# Editing a minibinder against a ClbS/DfsB family four-helix bundle protein

The surface covered by this binder was mostly helical, with aromatic side chains, histidines and acidic residues, and some neighbouring loops. It belongs to a ClbS/DfsB family four-helix bundle protein from a Chloroflexota bacterium. All structures and binding effects here are model predictions, and experiments might show something different.

Target sequence: MDEKTRIIQQLDQAREKMRAVLADVDPNIDIHPPWKMKEVLAHITGWDDASIASLHAHAAGDVPDTPAERGIDHYNASTVSERESLSYKHVVSEWETTRELLKAAIRELPPEKLEAPMVFPWGSSGSIAQLMATFANHEEEHANFIRELMNEAV

Starting binder, 63 residues: SRLERWLEELVEKAEGILREAERRGDSEESEELKEEAINLLMSIMLALPSSEEFMERVERLMQ

Predicted starting complex, target first:
């Protein structure tokens, strides 16, 4: 199995875990007060946006694009705030669509860019496989937390 | 808090992976375990705002 396919499967597996959660969750429960399900999805979408920006700059050989260089906490707050006025349904749609754009950015990478170290959204450097595994783990852990929360709610 | 317990459990998981990597010594398996722990610690750092003390703890584990 080639490297791009492996990376995309990791993202898809994590996404499927979250999709299963979404099928069962009441979108009005508090997850990480003040965050509800909409804010969690906006947060994940924001990191897909950041990854896309960094990947595009890397693929083009341009100056690194580091949307989270001012701090991870700052970026988390801004991406949730930017989507405050959107409906839950709109954010779910954006969450799906943005992930498809991320996967497309990975598929379109030249082979030499896939193997080369890149600058991550927060300014450090590493492999694309490492960055994508980090985000797959990130989404999976959110899904795990929400599932545990739902199992504890009575 | 529930969030604090969740974050603590993830850190404990990463610590366990790092202890296993140390037990494996110099090996490919040890390096793979270290990478797994670093990926988990990074996913924690991305999850939500946390205290400066917690972030310093996570950063020390990644060294």
């Amino acid at each position: 199995m080639d490297e791009k396919t492996r990376i995309i499967q990791q993202l898809d597996q994590a996404r499927e875990k979250m999709r299963a959660v979404l099928a069962d969750v009441d979108p009005n429960i508090d997850i990480h007060p003040p965050w509800k399900m909409k804010e969690v999805l906006a947060h994940i979408t924001g990191w897909d946006d950041a990854s896309i920006a960094s990947l595009h700059a890397h693929a083009a050989g341009d100056v690194p694009d580091t949307p989270a260089e001012r701090g991870i906490d700052h970026y988390n707050a801004s991406t949730v705030s930017e989507r405050e006025s959107l409906s839950y349904k709109h954010v779910v749609s954006e969450w799906e669509t943005t992930r498809e754009l991320l996967k497309a950015a990975i598929r379109e990478l030249p082979p030499e860019k896939l193997e080369a170290p890149m600058v991550f959204p927060w300014g450090s450097s590493g492999s694309i496989a490492q960055l994508m595994a980090t985000f797959a783990n990130h989404e999976e852990e959110h899904a795990n937390f929400i599932r545990e929360l739902m199992n504890e709610a009575v | 808090s529930r969030l604090e317990r969740w974050l603590e459990e993830l850190v404990e998981k990463a610590e366990g992976i790092l202890r296993e990597a140390e037990r494996r010594g110099d090996s490919e398996e040890s390096e793979e375990l270290k990478e797994e722990a670093i990926n988990l610690l990074m996913s924690i750092m991305l999850a939500l705002p946390s205290s400066e003390e917690f972030m310093e703890r996570v950063e020390r584990l990644m060294q």

Each trial made one binder edit to the reference, meaning the best design so far, which at first was the starting binder.

## Trial 1: P49R

Predicted binding was reduced. The binder's loop residue P49 had only grazed target D73 and N76. The arginine variant could not be placed reliably, leaving the cause uncertain.

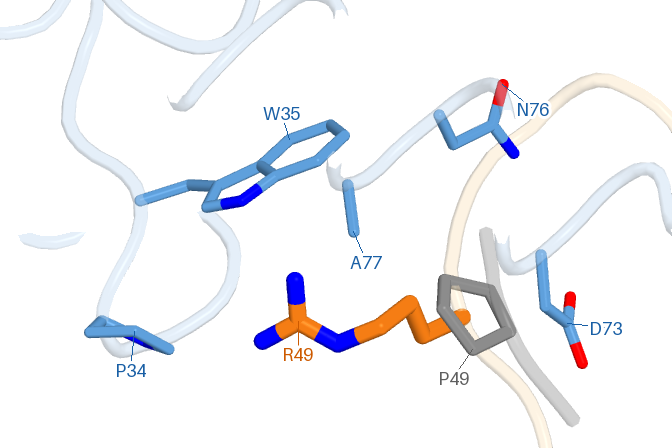
P49R (old side chain gray, new one orange) near target W35, D73 and N76 (blue). In every panel, a dashed line is a polar contact in that particular model; the discussion ignores those that don't recur across predictions.

## Trial 2: L46S

The predicted effect was negative. L46, on binder helix 2, had nestled against target W47, I72, W122, F135 and H138, with backbone hydrogen bonds to target H43 and N76. Serine gave no trustworthy pose, but is probably too small and polar for this largely hydrophobic pocket.

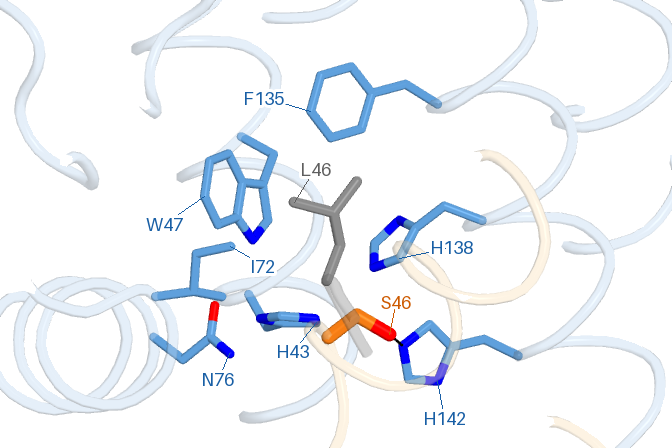
L46S with target W47, I72, F135 and H138.

## Trial 3: S43N

This variant was predicted to bind more weakly. S43, on binder helix 2, had rested against target N137 and H138. Asparagine may need more room, although its placement was too uncertain to tell.

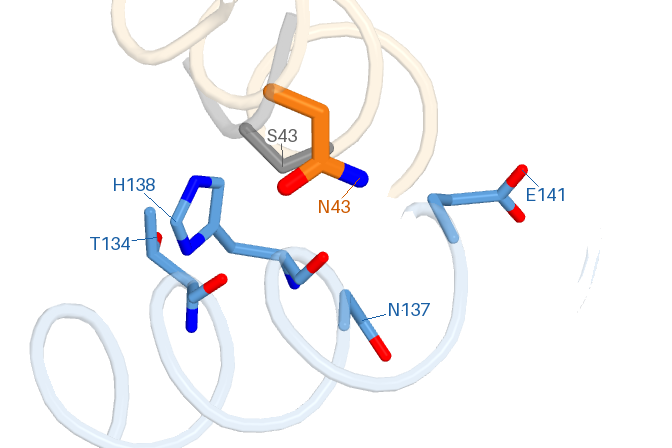
S43N beside target N137 and H138.

## Trial 4: L46Q

The modelled interaction got weaker, and no dependable pose emerged. Glutamine is nearer to leucine in size than serine is, so polarity looked like the shared problem among the target's aromatic rings.

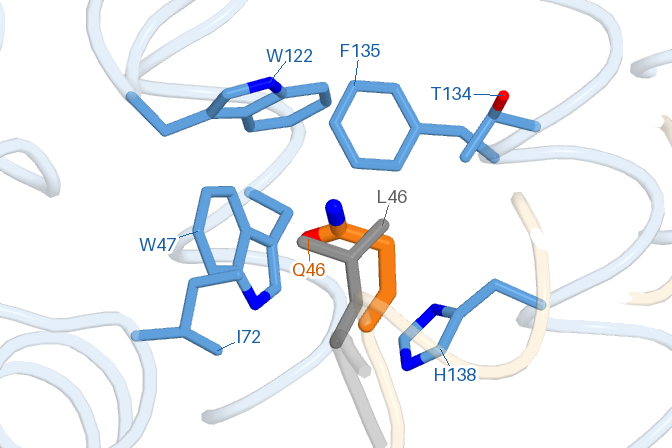
L46Q among target W47, W122, F135 and H138.

## Trial 5: S43K

Lysine reduced predicted binding. As with asparagine, the pose was unreliable. A longer side chain may not fit where serine met target N137 and H138.

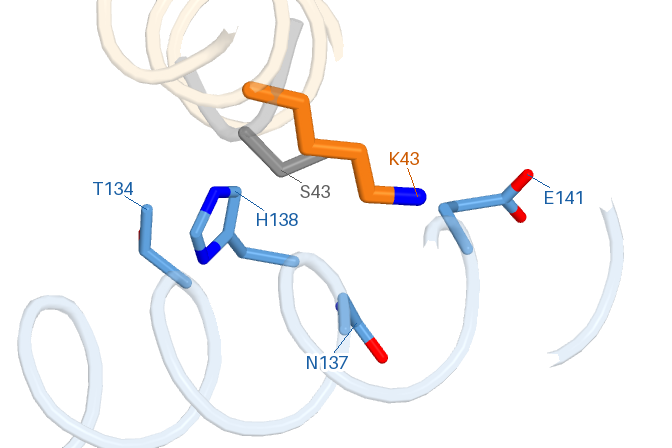
S43K near target N137, H138 and E141.

## Trial 6: L46I

Predicted binding was essentially unchanged. Isoleucine kept the contacts with target W47, W122, F135 and H138 and the backbone bond to N76, but lost I72 and H43. Binder M42 also reached target F120. The pocket apparently accepted another hydrophobic shape of the same size, though leucine stayed in the reference.

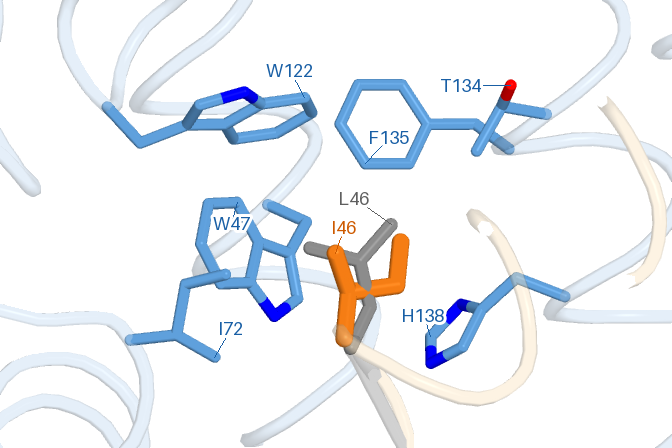
L46I with target W47, I72, W122 and F135.

## Trial 7: F54I

The predicted effect was neutral, and the edit was dropped. Neither residue at this position on binder helix 3 touched the target consistently. Elsewhere, binder L3 and M42 gained contacts while E9, A47 and L48 lost some, with no net benefit.

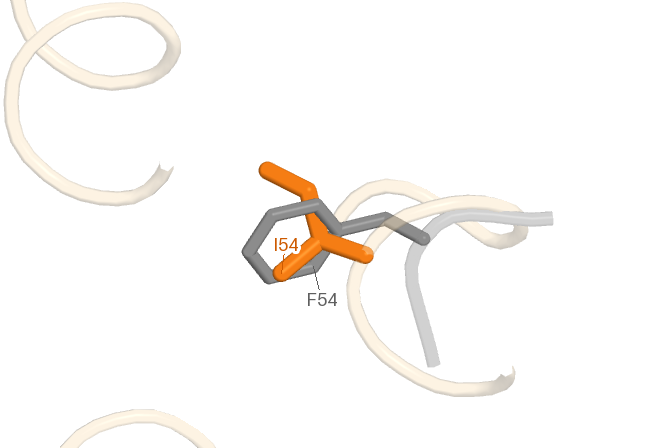
F54I, with no target residue close enough to draw.

## Trial 8: N39V

Predicted binding was greatly improved, and this design became the reference. N39, on binder helix 2, had merely brushed target Q130, A133, T134 and N137. Valine settled against A133, plausibly because a compact hydrophobic group suits alanine's methyl better than an amide does.

Binder E35 also gained a hydrogen bond to target Q130. Binder L3 met target H32 and F145, and binder E9 no longer sat near the like-charged target E148. Those last changes had accompanied F54I too, so they probably did not explain the gain alone.

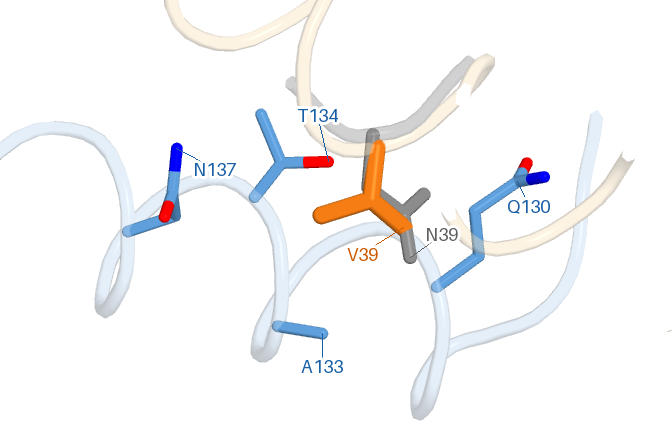
N39V facing target Q130, A133, T134 and N137.

## Trial 9: L3N

The modelled interaction got stronger, so L3N joined N39V in the reference. L3, on binder helix 1, had leaned on target H32 and F145. Asparagine gave up F145 but stayed against H32 and hydrogen-bonded to it. Binder W6 regained contact with target H32 and H142, and binder K13 formed a salt bridge with target E141. A polar partner for the histidine may have seated the helix better.

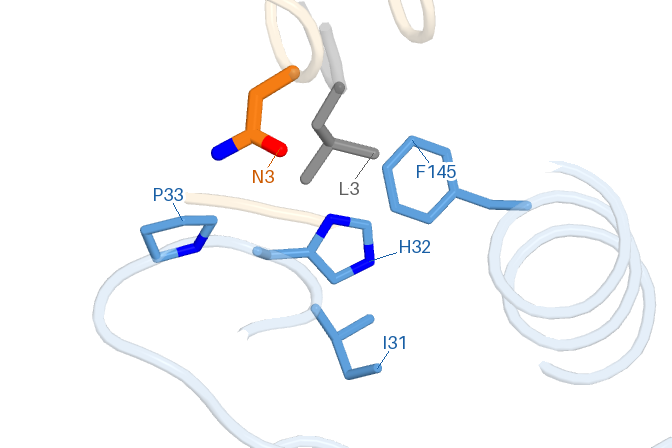
L3N next to target H32 and F145.

## Trial 10: S43T

Predicted binding stayed about the same, and serine was retained. Threonine preserved the hydrogen bond that serine now made to target N137, and lay against H138 and E141. Alongside the earlier asparagine and lysine results, this suggested a site suited to a small hydroxyl side chain.

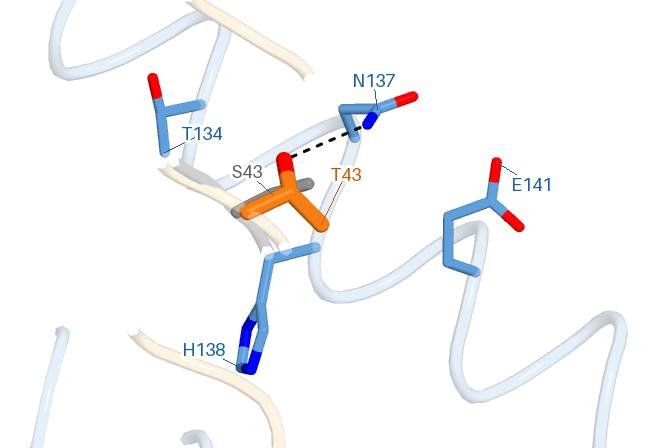
S43T with target N137, H138 and E141.

## Trial 11: W6G

The predicted effect was strongly negative. W6, on binder helix 1, had spanned target H32, E141, H142 and F145, whereas glycine made no lasting contact. Binder M42 also lost target W122, and binder P49 lost target W35. Removing the ring probably took away an anchor, and glycine can also destabilise a helix.

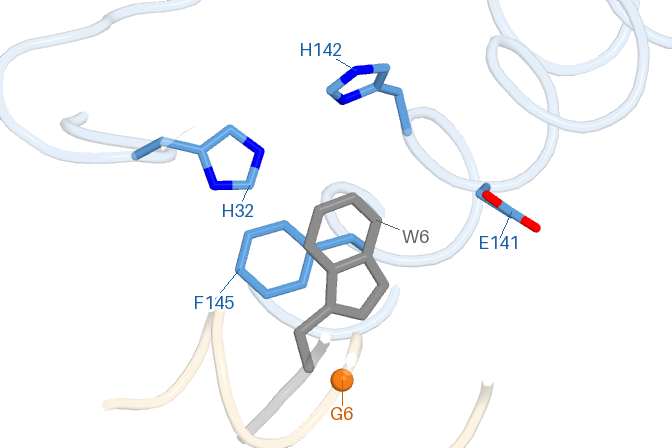
W6G opposite target H32, E141, H142 and F145.

## Trial 12: P49R

On the updated reference, this edit greatly reduced predicted binding. Proline now lay against target W35, and arginine traded that for a hydrogen bond to the backbone of target P33. Binder L48 gained contact with target H43, but binder L46 and A47 lost their backbone bonds to it, and L46 lost target I72. Proline's rigidity may have held the end of helix 2 in place.

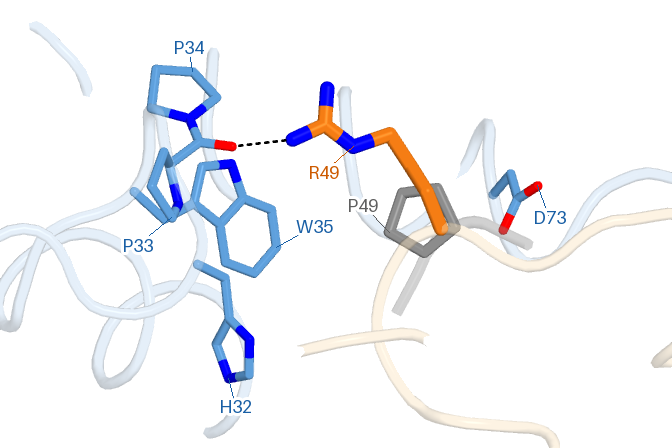
P49R near target P33 and W35.

## Trial 13: M42K

This variant was predicted to bind far more weakly. M42, on binder helix 2, had stretched across target F120, W122, Q130 and T134. Lysine kept T134 and hydrogen-bonded to Q130 but left both aromatic rings, and binder M45 lost target I72. New contacts from binder V39 and L40 did not compensate. A charged tip probably suits this patch poorly.

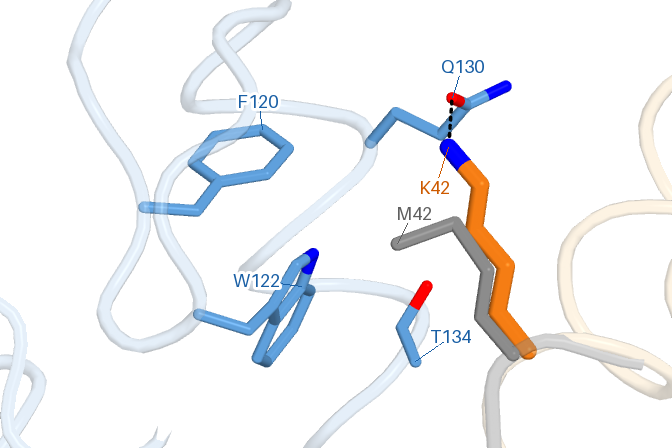
M42K with target F120, W122, Q130 and T134.

## Trial 14: P49V

Valine weakened the modelled interaction. It lost proline's contact with target W35 and only skimmed D73. Being small and hydrophobic was apparently not enough, which again pointed to proline's ring and constrained backbone.

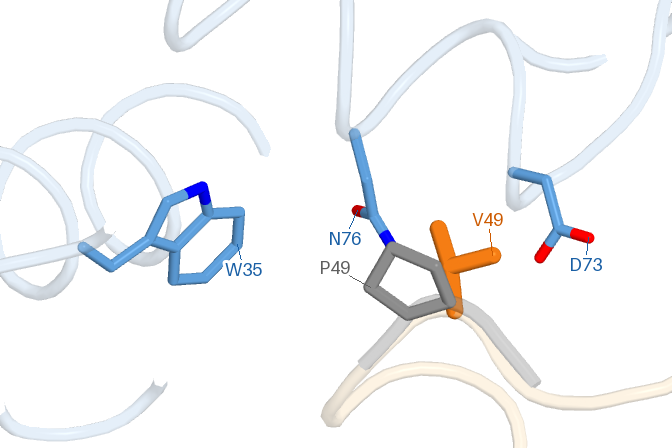
P49V near target W35 and D73.

## Trial 15: M42T

Predicted binding fell sharply. Threonine touched target W122 and T134 but missed F120 and Q130, and binder E35 lost its hydrogen bond to Q130. Lysine had offered length and threonine no charge, yet the site seemed to need both length and hydrophobicity.

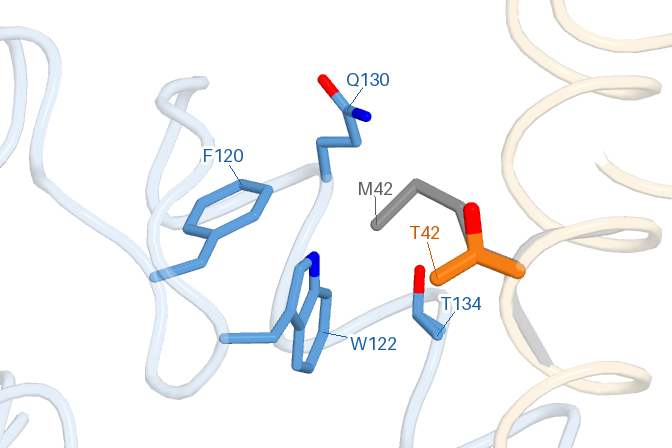
M42T facing target F120, W122, Q130 and T134.

## Trial 16: R2F

The modelled interaction got much weaker. R2, on binder helix 1, had lain along target F145 and L149 and formed a salt bridge with E152. Phenylalanine touched all of these and E148, but could not pair with an acid, which likely accounted for much of the drop. Binder P49 also lost target W35.

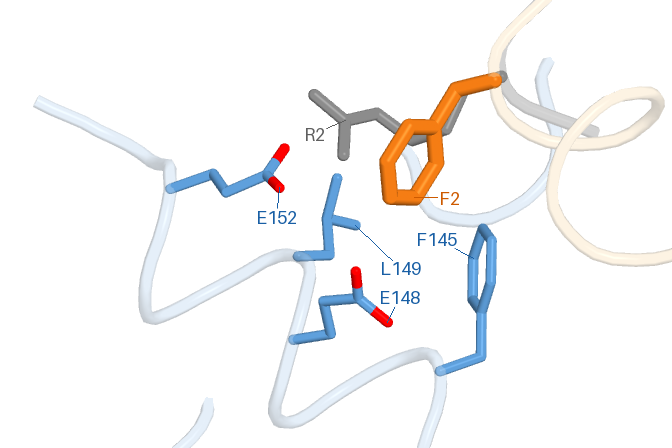
R2F with target F145, E148, L149 and E152.

## Trial 17: W6Y

Tyrosine had a large negative predicted effect. It kept target H32 and F145 and hydrogen-bonded to the backbone of E141, but lost tryptophan's packing against E141 and H142. Together with W6G, this suggested that the site needs the full breadth of the indole ring.

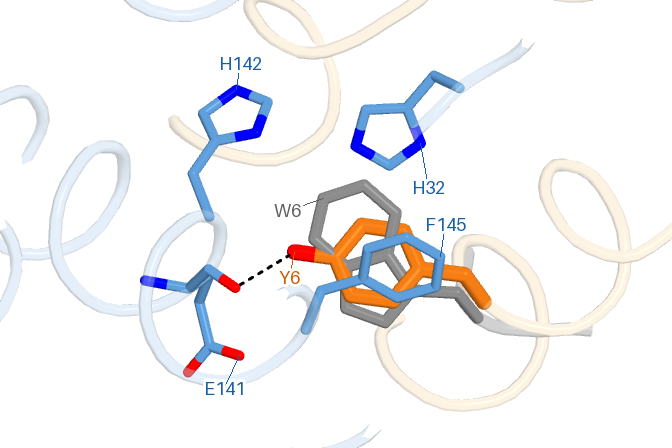
W6Y among target H32, E141, H142 and F145.

## Trial 18: S27T

Predicted binding was effectively unchanged, and the reference was kept. Neither serine nor threonine in this binder loop made a persistent target contact, so the extra methyl group probably had little to act on.

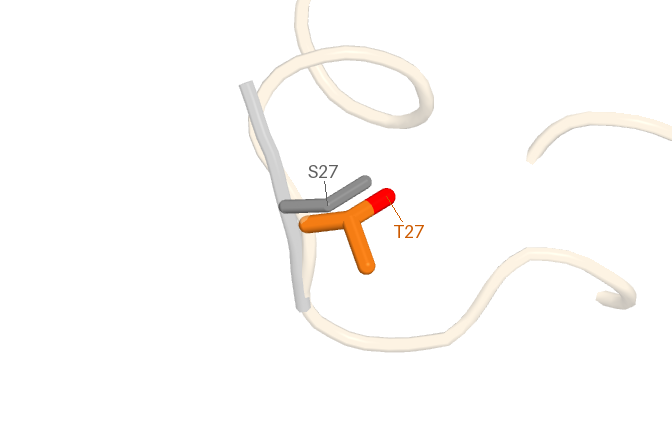
S27T, with no target residue near enough to show.

## Trial 19: A47R

Predicted binding was greatly reduced. A47, at the end of binder helix 2, had made a backbone hydrogen bond to target H43. With arginine, the backbone bonded to target N76 instead, and the residue pressed against target E141. Binder K13 lost its salt bridge to E141, binder L46 its bond to H43, and binder P49 its contact with target W35. The bulky side chain may have displaced the helix end.

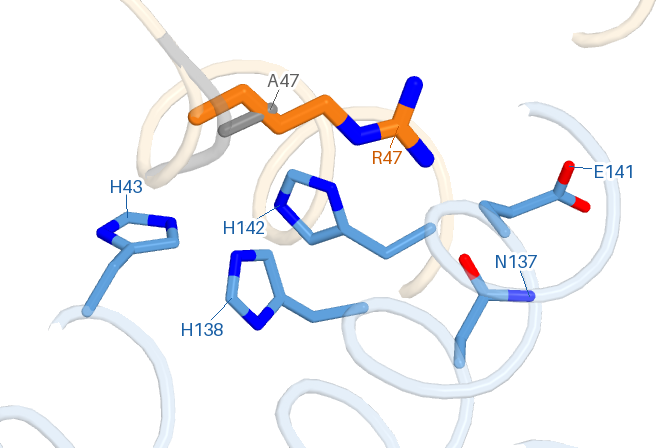
A47R near target H43, H138 and E141.

## What this target wants from a binder

The best design carried N39V and L3N. It was predicted to bind far more tightly than the starting binder, with a confidently modelled interface.

Final sequence: SRNERWLEELVEKAEGILREAERRGDSEESEELKEEAIVLLMSIMLALPSSEEFMERVERLMQ

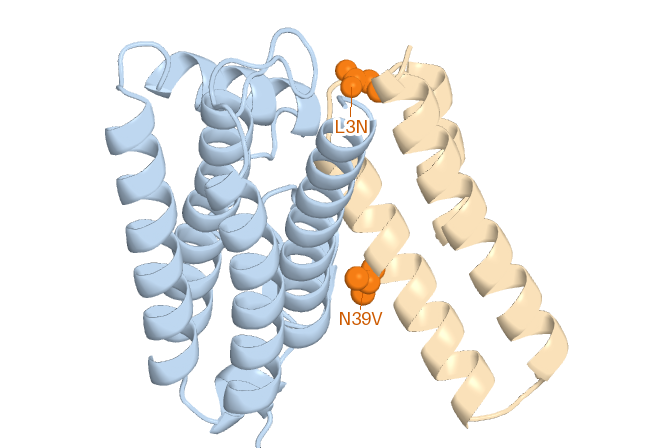
The final complex, with the target pale blue, the binder pale orange and the N3 and V39 side chains as orange spheres.

On binder helix 1, the predictions favor arginine at 2 to pair with target E152, asparagine at 3 to hydrogen-bond with target H32, and tryptophan at 6 to cover target H32, E141, H142 and F145.

On helix 2, they favor a compact hydrophobe at 39 against target A133, methionine at 42 across target F120 and W122, serine or threonine at 43 beside target N137, and leucine or isoleucine at 46 in the aromatic pocket. Alanine at 47 and proline at 49 appear to preserve the backbone bonds to target H43 and the contact with target W35.

The predictions argue against polar residues at binder positions 42 and 46, longer side chains at 43 and 47, a smaller residue at 6, and replacing R2 or P49. New hydrogen bonds did not make up for lost packing in W6Y, M42K or P49R, and the conservative edits away from the interface, at 27 and 54, made little predicted difference.